The surface of Arabidopsis thaliana S-protein homolog 13 (SPH13) that this nanobody covers is mostly loops, with a few strand residues and a short stretch of helix. It presents basic arginine and lysine side chains, several aromatic rings, and small residues that leave the backbone within reach.

The target sequence is: GRLELKNEISGVASVRKAKLAVRCWSNEDDLGWNMLKPKQSRIWKFTTMNMWPFQKTEFRCQFRSGFGTTNEDVVTVFSVKDGFRKQCGVGGDECFWVAKRDGFYLRRIVKDGGGDSRKKYVDVLKSKWVWKW

The starting nanobody sequence is: QVQLQESGGGLVQAGGSLRLSCAASGFTFWEVVMGWYRQAPGKEREFVAAISTNDWTYYADSVKGRFTISRDNAKNTVYLQMNSLKPEDTAVYYCATIDFDFEDWEWKYDHWGQGTQVTVSS

Co-folded model of the target and the binder:
């Protein structure tokens, strides 16, 4: 599997406002807080474990942008559970998330019959930024 | 250079009202979370209210229902309407910017003004 978080916050007057703080963890690892600069990505590659009776691969994150956090403080960004993988688009083994000025988006890859290297994306709003102290 | 100038303080009887203003310059006002804090002599600075870039508001329990924070992005000004004032509200009130600290991973005060005195007599 593959998980990508990309910071595309732009159209701001201060570089400080385009930074994104991210803390992500799985059942095995807590990766701590990290800062993503504008246009920077964090990528995880992993083997999915989907063994009965337990499914174990799940990634959760917290976000702090210059404009706030997601509506739910803890967001599941990848899970092997049946319904979750379909949200990431065709195949469901790769999830791509994008932070923008107005909120946090799931970027779904849409199949293109053209066969060139340019992929088509649909960005689906997950949460507007909300400020909480 | 960031500048914050509070005004509107004064002496008022208990039960009265005051409206504080904070004029801001030196930064892009509409991109910054703004707040009000107060400090009484010998006490630590106490959070009062905050307003986000999307006009989401947050209040300390001690002032909820009595105080209202607002902002006017065209005038680069944040306001605090204070109603039903109590002697316990007596303090110097500070306007502040609130920003995320990437060293401590917390929201913190970044800049603040010199404050305006509010005195509530019994």
């Amino acid at each position: 599997g593959r998980l990508e978080l990309k910071n595309e916050i732009s159209g701001v007057a201060s570089v400080r406002k385009a930074k994104l703080a991210v803390r992500c963890w799985s059942n095995e690892d807590d990766l701590g807080w990290n800062m993503l600069k504008p246009k920077q990505s964090r990528i995880w590659k992993f083997t999915t474990m989907n063994m009965w009776p337990f499914q174990k691969t799940e990634f959760r994150c917290q976000f702090r942008s210059g404009f706030g956090t997601t509506n739910e403080d803890v967001v599941t960004v990848f899970s092997v559970k049946d319904g979750f993988r379909k949200q990431c688009g065709v195949g469901g083994d790769e999830c791509f998330w994008v932070a923008k000025r107005d909120g946090f988006y799931l970027r779904r890859i849409v199949k293109d019959g053209g066969g060139d290297s340019r992929k088509k994306y649909v960005d689906v709003l997950k949460s507007k930024w909300v400020w909480k102290w | 250079q960031v500048q914050l100038q509070e005004s509107g303080g004064g002496l008022v009887q208990a039960g009265g009202s005051l409206r504080l203003s904070c004029a801001a310059s030196g930064f892009t006002f509409w991109e910054v979370v703004m707040g009000w804090y107060r400090q009484a002599p010998g006490k630590e600075r106490e959070f009062v209210a905050a307003i986000s870039t999307n006009d989401w508001t947050y209040y300390a329990d001690s002032v909820k229902g009595r105080f209202t924070i607002s902002r006017d992005n065209a005038k680069n000004t944040v306001y605090l309407q204070m109603n039903s004032l109590k002697p316990e509200d007596t303090a110097v009130y500070y306007c502040a910017t609130i920003d995320f600290d990437f060293e401590d991973w917390e929201w913190k005060y970044d800049h603040w003004g010199q404050g305006t005195q509010v005195t509530v007599s019994s």

All structures and effects described here come from computation, and none has been measured at the bench. Residues are numbered sequentially along each chain, without an antibody numbering scheme. Each variant is made from, and compared with, the best design so far, called the template.

## F100Y/Y109W

Can anyone tell me whether F100Y/Y109W tends to improve or spoil binding? In the prediction, it seems to do neither.

Both positions lie in the binder's CDR3. Phe100 rests against the target's Ala21 and Arg64, and Tyr100 keeps those contacts while its backbone gains a hydrogen bond to target Arg16. Tyr109 only grazes the target's Trp133, whereas the larger Trp109 packs against it. Elsewhere, binder Trp56 and Phe102 pick up target Val130 and Leu20, respectively. The added contacts do not explain the level result, and the starting design remains the template.

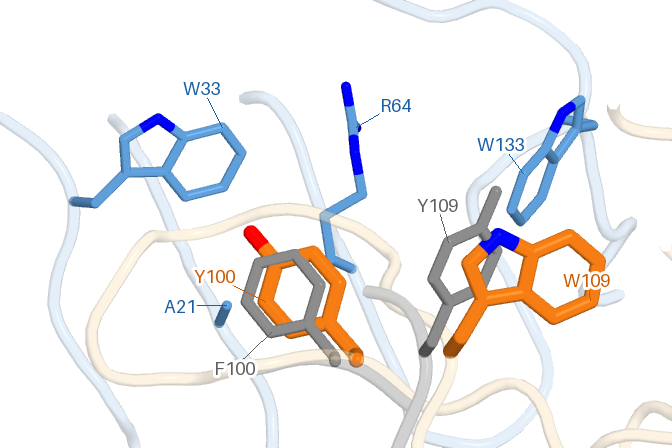
F100Y/Y109W is shown with old side chains in gray, new ones in orange, and target Ala21, Trp33, Arg64 and Trp133 in blue. The close-ups each come from a single predicted structure, whose polar contacts are dashed; the description keeps to bonds found in a majority of the models.

## F100G/W105M

Is F100G/W105M an upgrade? No, it is a predicted downgrade.

In the template's CDR3, Phe100 covers target Ala21 and Arg64, while Trp105 lies across target Ala21, Trp33, Asn34 and Met35. Glycine removes one ring outright, and methionine replaces the other with a narrow, flexible chain. The variant cannot be placed reliably on the target. Lost aromatic packing is a plausible cause, though the blame cannot be divided between the substitutions. Neither is kept.

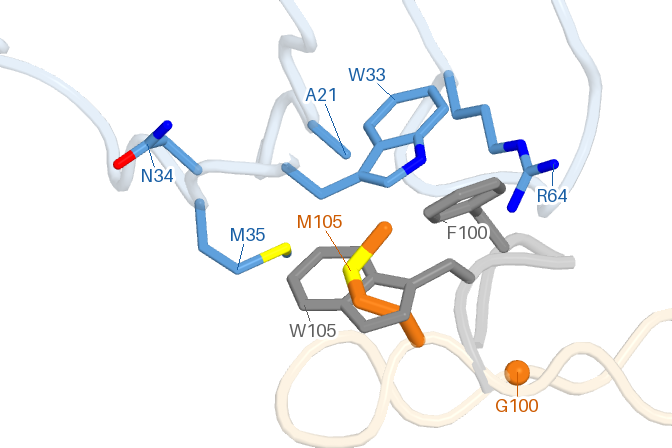
F100G/W105M is shown with target Ala21, Trp33, Asn34, Met35 and Arg64.

## W107Y/Y109F

Does W107Y/Y109F leave binding intact? Yes, and it is predicted to improve it.

Trp107 of CDR3 touches the target's Gly68, Trp131 and Trp133. Tyr107 keeps Gly68 and Trp131, adds target Arg64 and Thr69, and hydrogen-bonds to the target backbone at Ser65 and Gly68. It gives up Trp133, but binder Phe109 now settles against that ring, which Tyr109 hardly reached.

Tyrosine probably suits this loop because it offers both a ring for packing and a hydroxyl for exposed backbone groups. The credit belongs to the pair, however, and both substitutions enter the template.

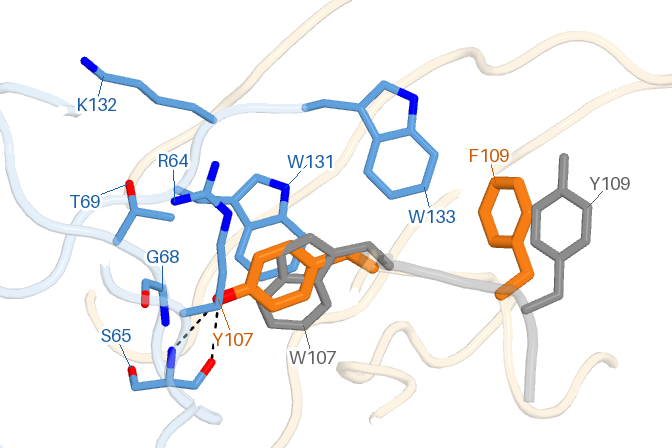
W107Y/Y109F is shown with target residues including Arg64, Ser65, Gly68, Thr69, Trp131 and Trp133.

## E31I

Would you say that E31I damages the interface? Yes, predicted binding suffers severely.

Glu31 in CDR1 lies against the target's Val12 and Ala13. It hydrogen-bonds to the backbone of Ala13, and its own backbone bonds to target Lys17. Isoleucine is branched and uncharged, and its side chain cannot accept a hydrogen bond. No trustworthy pose emerges, so we can only infer that this spot favors glutamate's polar tip. Glu31 stays.

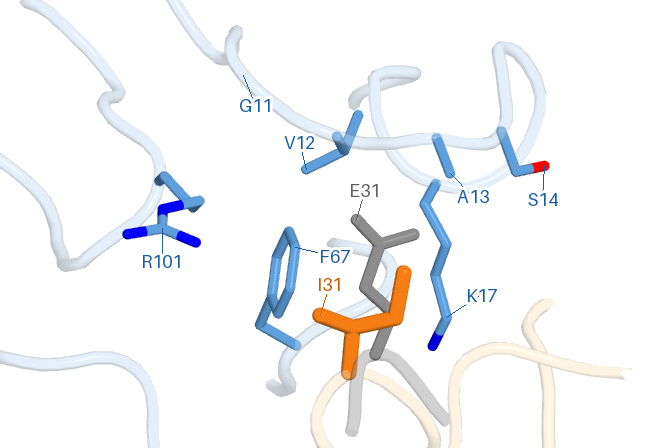
E31I is shown with target residues including Val12, Ala13, Lys17, Phe67 and Arg101.

## F109H

Following F109H, how does the binder compare with the template? It is predicted to bind far worse.

Phe109 in CDR3 leans on the target's Trp133. Histidine is also a ring, but a smaller and more polar one, and it may be a poor partner for the broad face of a tryptophan. That remains an inference, because the modelled complex is too uncertain to inspect. The template retains Phe109.

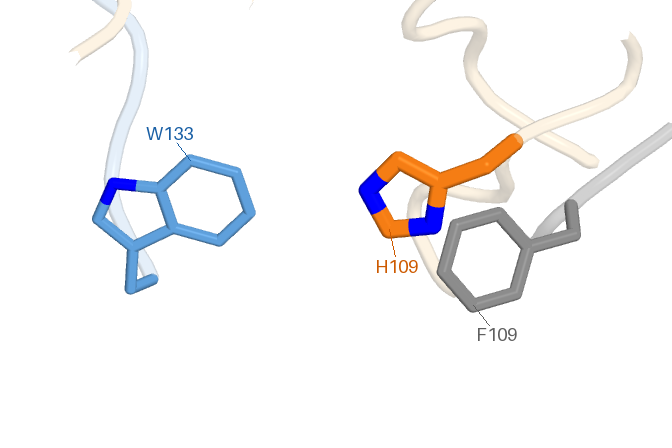
F109H is shown beside target Trp133.

## E31D/Y107W

Should E31D/Y107W go into the affinity-maturation round? No, it seems to undermine computed binding badly.

In CDR1, aspartate keeps the charge of Glu31 but is one carbon shorter, so it may fall short of the target's Ala13 backbone. In CDR3, tryptophan lacks the hydroxyl that probably ties Tyr107 to the target backbone around Ser65 and Gly68. The variant has no dependable pose. The starting design accommodates Trp107, which casts suspicion on Asp31, but neither substitution is tested alone. Both are dropped.

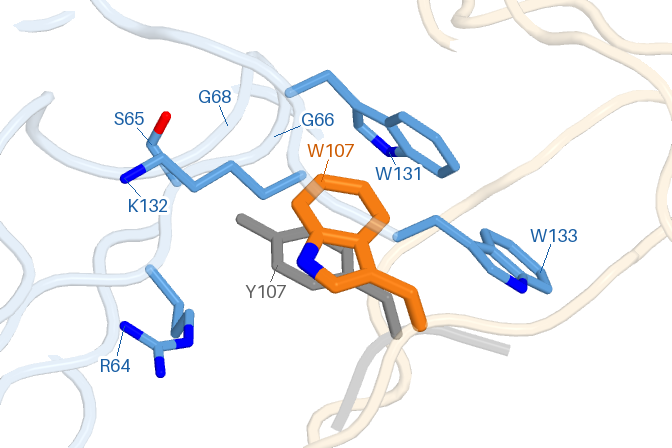
Y107W is shown with target residues including Arg64, Ser65, Gly68, Trp131 and Trp133.

## W105E

Who can tell me whether W105E tends to improve or spoil binding? It is predicted to spoil it, by a wide margin.

Trp105 in CDR3 spreads over the target's Ala21, Trp33, Asn34 and Met35, a largely nonpolar patch. Glutamate offers much less surface and a charge that is costly to bury. This likely explains the loss, although the variant's position on the target is unresolved. Trp105 remains.

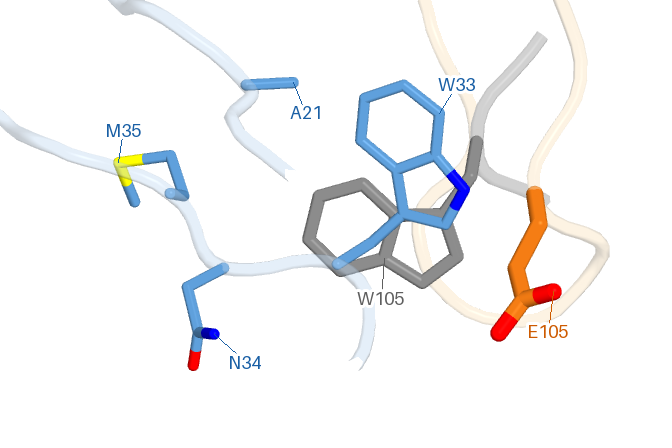
W105E is shown with target Ala21, Trp33, Asn34 and Met35.

## Y107E

Is Y107E an upgrade? No, the prediction is a steep downgrade.

Tyr107 in CDR3 fits among the target's Arg64, Gly68, Thr69 and Trp131 while bonding to the neighboring backbone. You might expect glutamate to pair with Arg64, but no convincing bound arrangement appears. A complementary charge is apparently no replacement for the ring and its hydroxyl, and Tyr107 is kept.

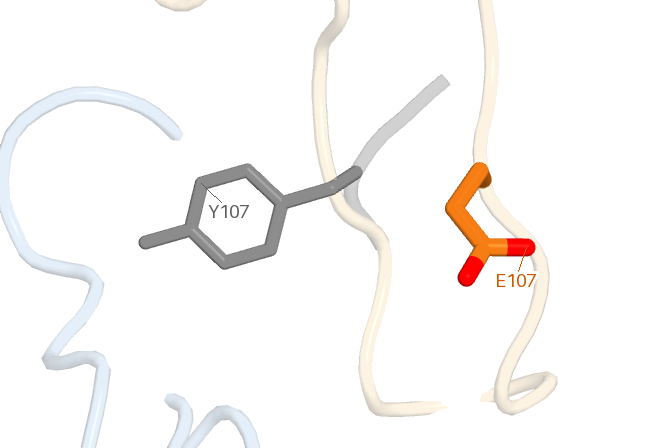
Y107E is shown with the old binder laid onto the new pose, where no target residue is near enough to be drawn.

## V32Y

Does V32Y leave binding intact? Yes, and modelled binding improves.

Val32 in CDR1 only brushes the target's Lys17. Tyr32 packs against that lysine and hydrogen-bonds to Arg16, its neighbor in the target's helix. Binder Phe102 also gains contact with target Leu20. The benefit plausibly comes from reach, since tyrosine can lay its ring along the hydrocarbon part of a lysine and still offer a polar tip. Tyr32 joins the template.

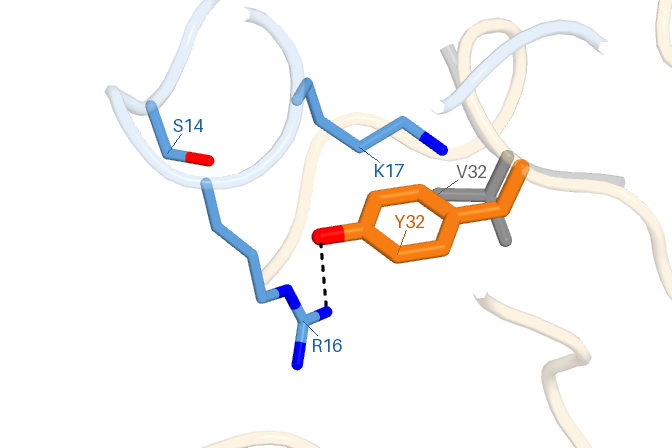
V32Y is shown with target Ser14, Arg16 and Lys17.

## V33M

Can you tell me whether V33M damages the interface? No, binding is expected to hold about level.

Val33 in CDR1 contacts the target's Trp131, and the longer methionine does the same without finding a new partner. Around it, binder Glu31 gains a salt bridge to target Arg101, and binder Trp56 meets Trp131. Binder Tyr107 trades Trp131 for target Trp133, which framework residue Phe47 no longer touches. These shifts may simply cancel, and the template is unchanged.

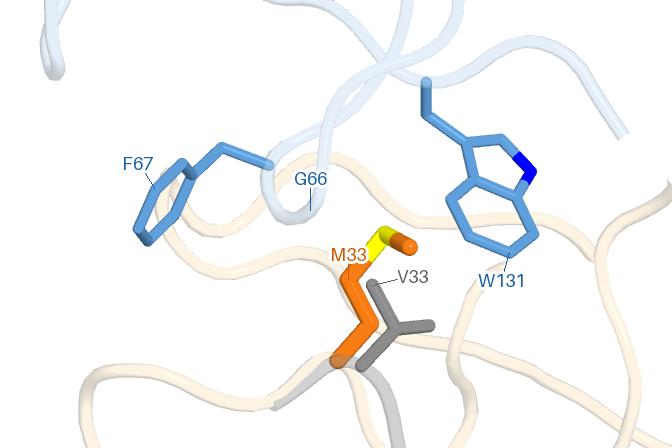
V33M is shown with target Gly66, Phe67 and Trp131.

## T28F

With T28F in place, how does the binder compare with the template? It is predicted to bind comparably.

Thr28 in CDR1 touches the target's Ala13, and Phe28 extends that contact to Ser14. Binder Glu31 gains contacts with target Ser14 and Lys17, and binder Tyr107 with target Trp133. In exchange, the binder's Tyr32, Ile98 and Phe102 lose their packing against target Lys17, Trp131 and Leu20, respectively. The larger ring seems to redistribute contacts for no net benefit, so Thr28 stays.

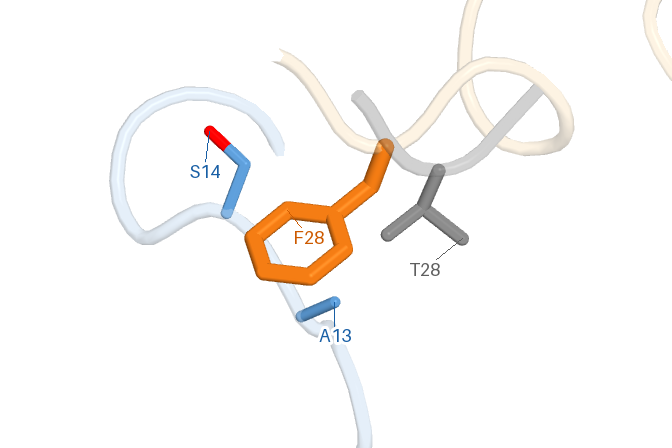
T28F is shown with target Ala13 and Ser14.

## V33I

Should V33I go into the affinity-maturation round? Yes, it seems to boost predicted binding.

Where Val33 meets only the target's Trp131, Ile33 reaches target Phe67 as well. Binder Phe47 also gains contact with Trp131. The variant comes out ahead even though binder Ile98 leaves target Trp133 and binder Asp110 loses its salt bridge to target Arg16.

Methionine brings no such gain, so shape probably matters more than size. Isoleucine keeps valine's branching and adds one carbon, which appears to suit the space between the rings. Ile33 is carried forward.

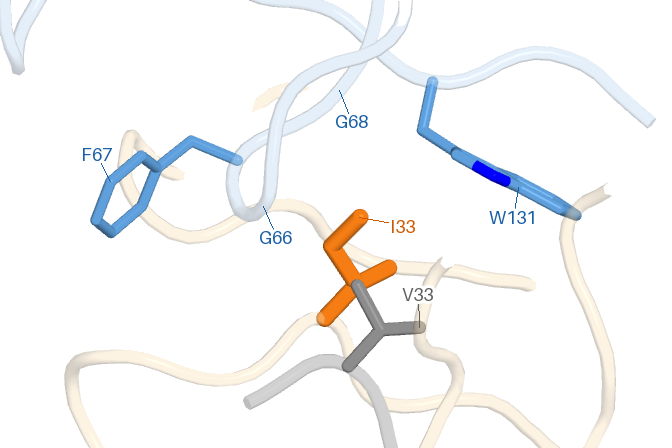
V33I is shown with target Gly66, Phe67, Gly68 and Trp131.

## I33Q

Would someone tell me whether I33Q tends to improve or spoil binding? It spoils predicted binding, and the loss is large.

Gln33 still touches the target's Trp131, but exchanges isoleucine's packing against target Phe67 for a hydrogen bond to that residue's backbone. Binder Phe47 and Ala50 lose Trp131, and binder Thr53 loses Phe67. New contacts from binder Ser52 and Tyr58 to Trp131, and from binder Ile98 to target Trp133, do not compensate. Placing an amide between aromatic rings likely costs more than its hydrogen bond repays. The template keeps Ile33.

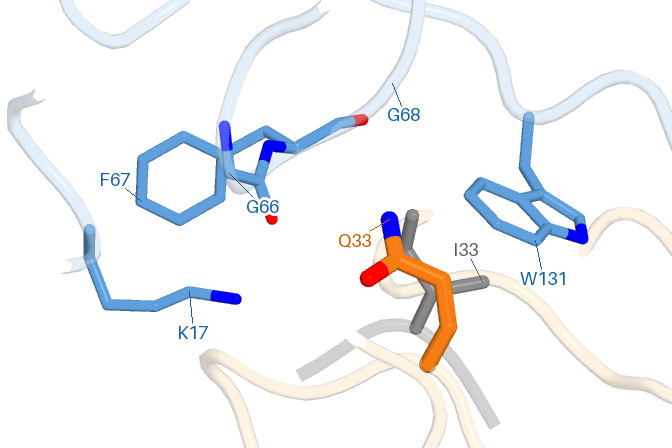
I33Q is shown with target Lys17, Gly66, Phe67, Gly68 and Trp131.

## D99Q

Is D99Q an upgrade? No, it is computed to be a downgrade.

Asp99 in CDR3 forms salt bridges with the target's Arg16 and Lys17. Neutral Gln99 rests against Arg16 and hydrogen-bonds to Lys17, but balances neither charge. Binder Asp110 regains its salt bridge to Arg16, while binder Glu31 loses its packing against target Ala13. The missing charge at position 99 is the likeliest cause, and Asp99 is retained.

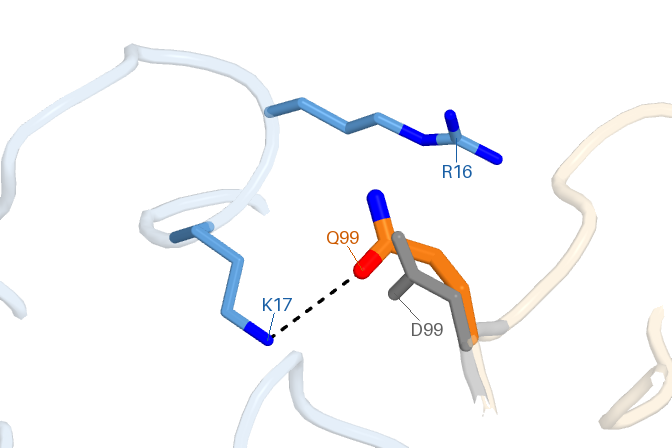
D99Q is shown with target Arg16 and Lys17.

## What the target asks of a binder

The best design overall carries V32Y/V33I/W107Y/Y109F. It is predicted to bind far better than the starting nanobody, and its interface is modelled with confidence.

Its sequence is: QVQLQESGGGLVQAGGSLRLSCAASGFTFWEYIMGWYRQAPGKEREFVAAISTNDWTYYADSVKGRFTISRDNAKNTVYLQMNSLKPEDTAVYYCATIDFDFEDWEYKFDHWGQGTQVTVSS

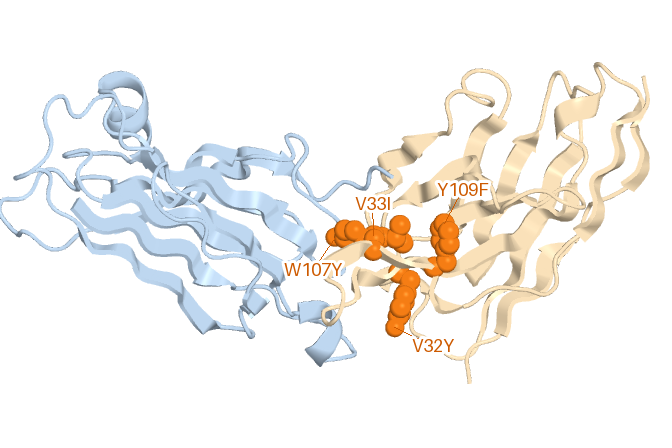
The whole final complex is shown with the target in pale blue, the binder in pale orange, and the side chains that differ from the start as orange spheres.

Around the target's Phe67, Trp131 and Trp133, the predictions favor well-fitted nonpolar side chains: isoleucine at binder position 33 and phenylalanine at 109. The latter is favored together with Tyr107, which combines packing with hydrogen bonds to the backbone of target Ser65 and Gly68. Over the patch around target Ala21, they favor tryptophan at binder position 105, accompanied by aromatic rings at 100 and 102.

Near the target's basic Arg16 and Lys17, the predictions favor aspartate at binder position 99 and glutamate at 31, which reaches the backbone of target Ala13. They also favor tyrosine at 32, although its contacts with the helix are not evident in the final model.

They disfavor glutamine at binder position 33, histidine at 109, glutamate in place of the rings at 105 or 107, and removal of the acids at 31 or 99. Extra bulk alone, as with Phe28 or Met33, brings no predicted gain.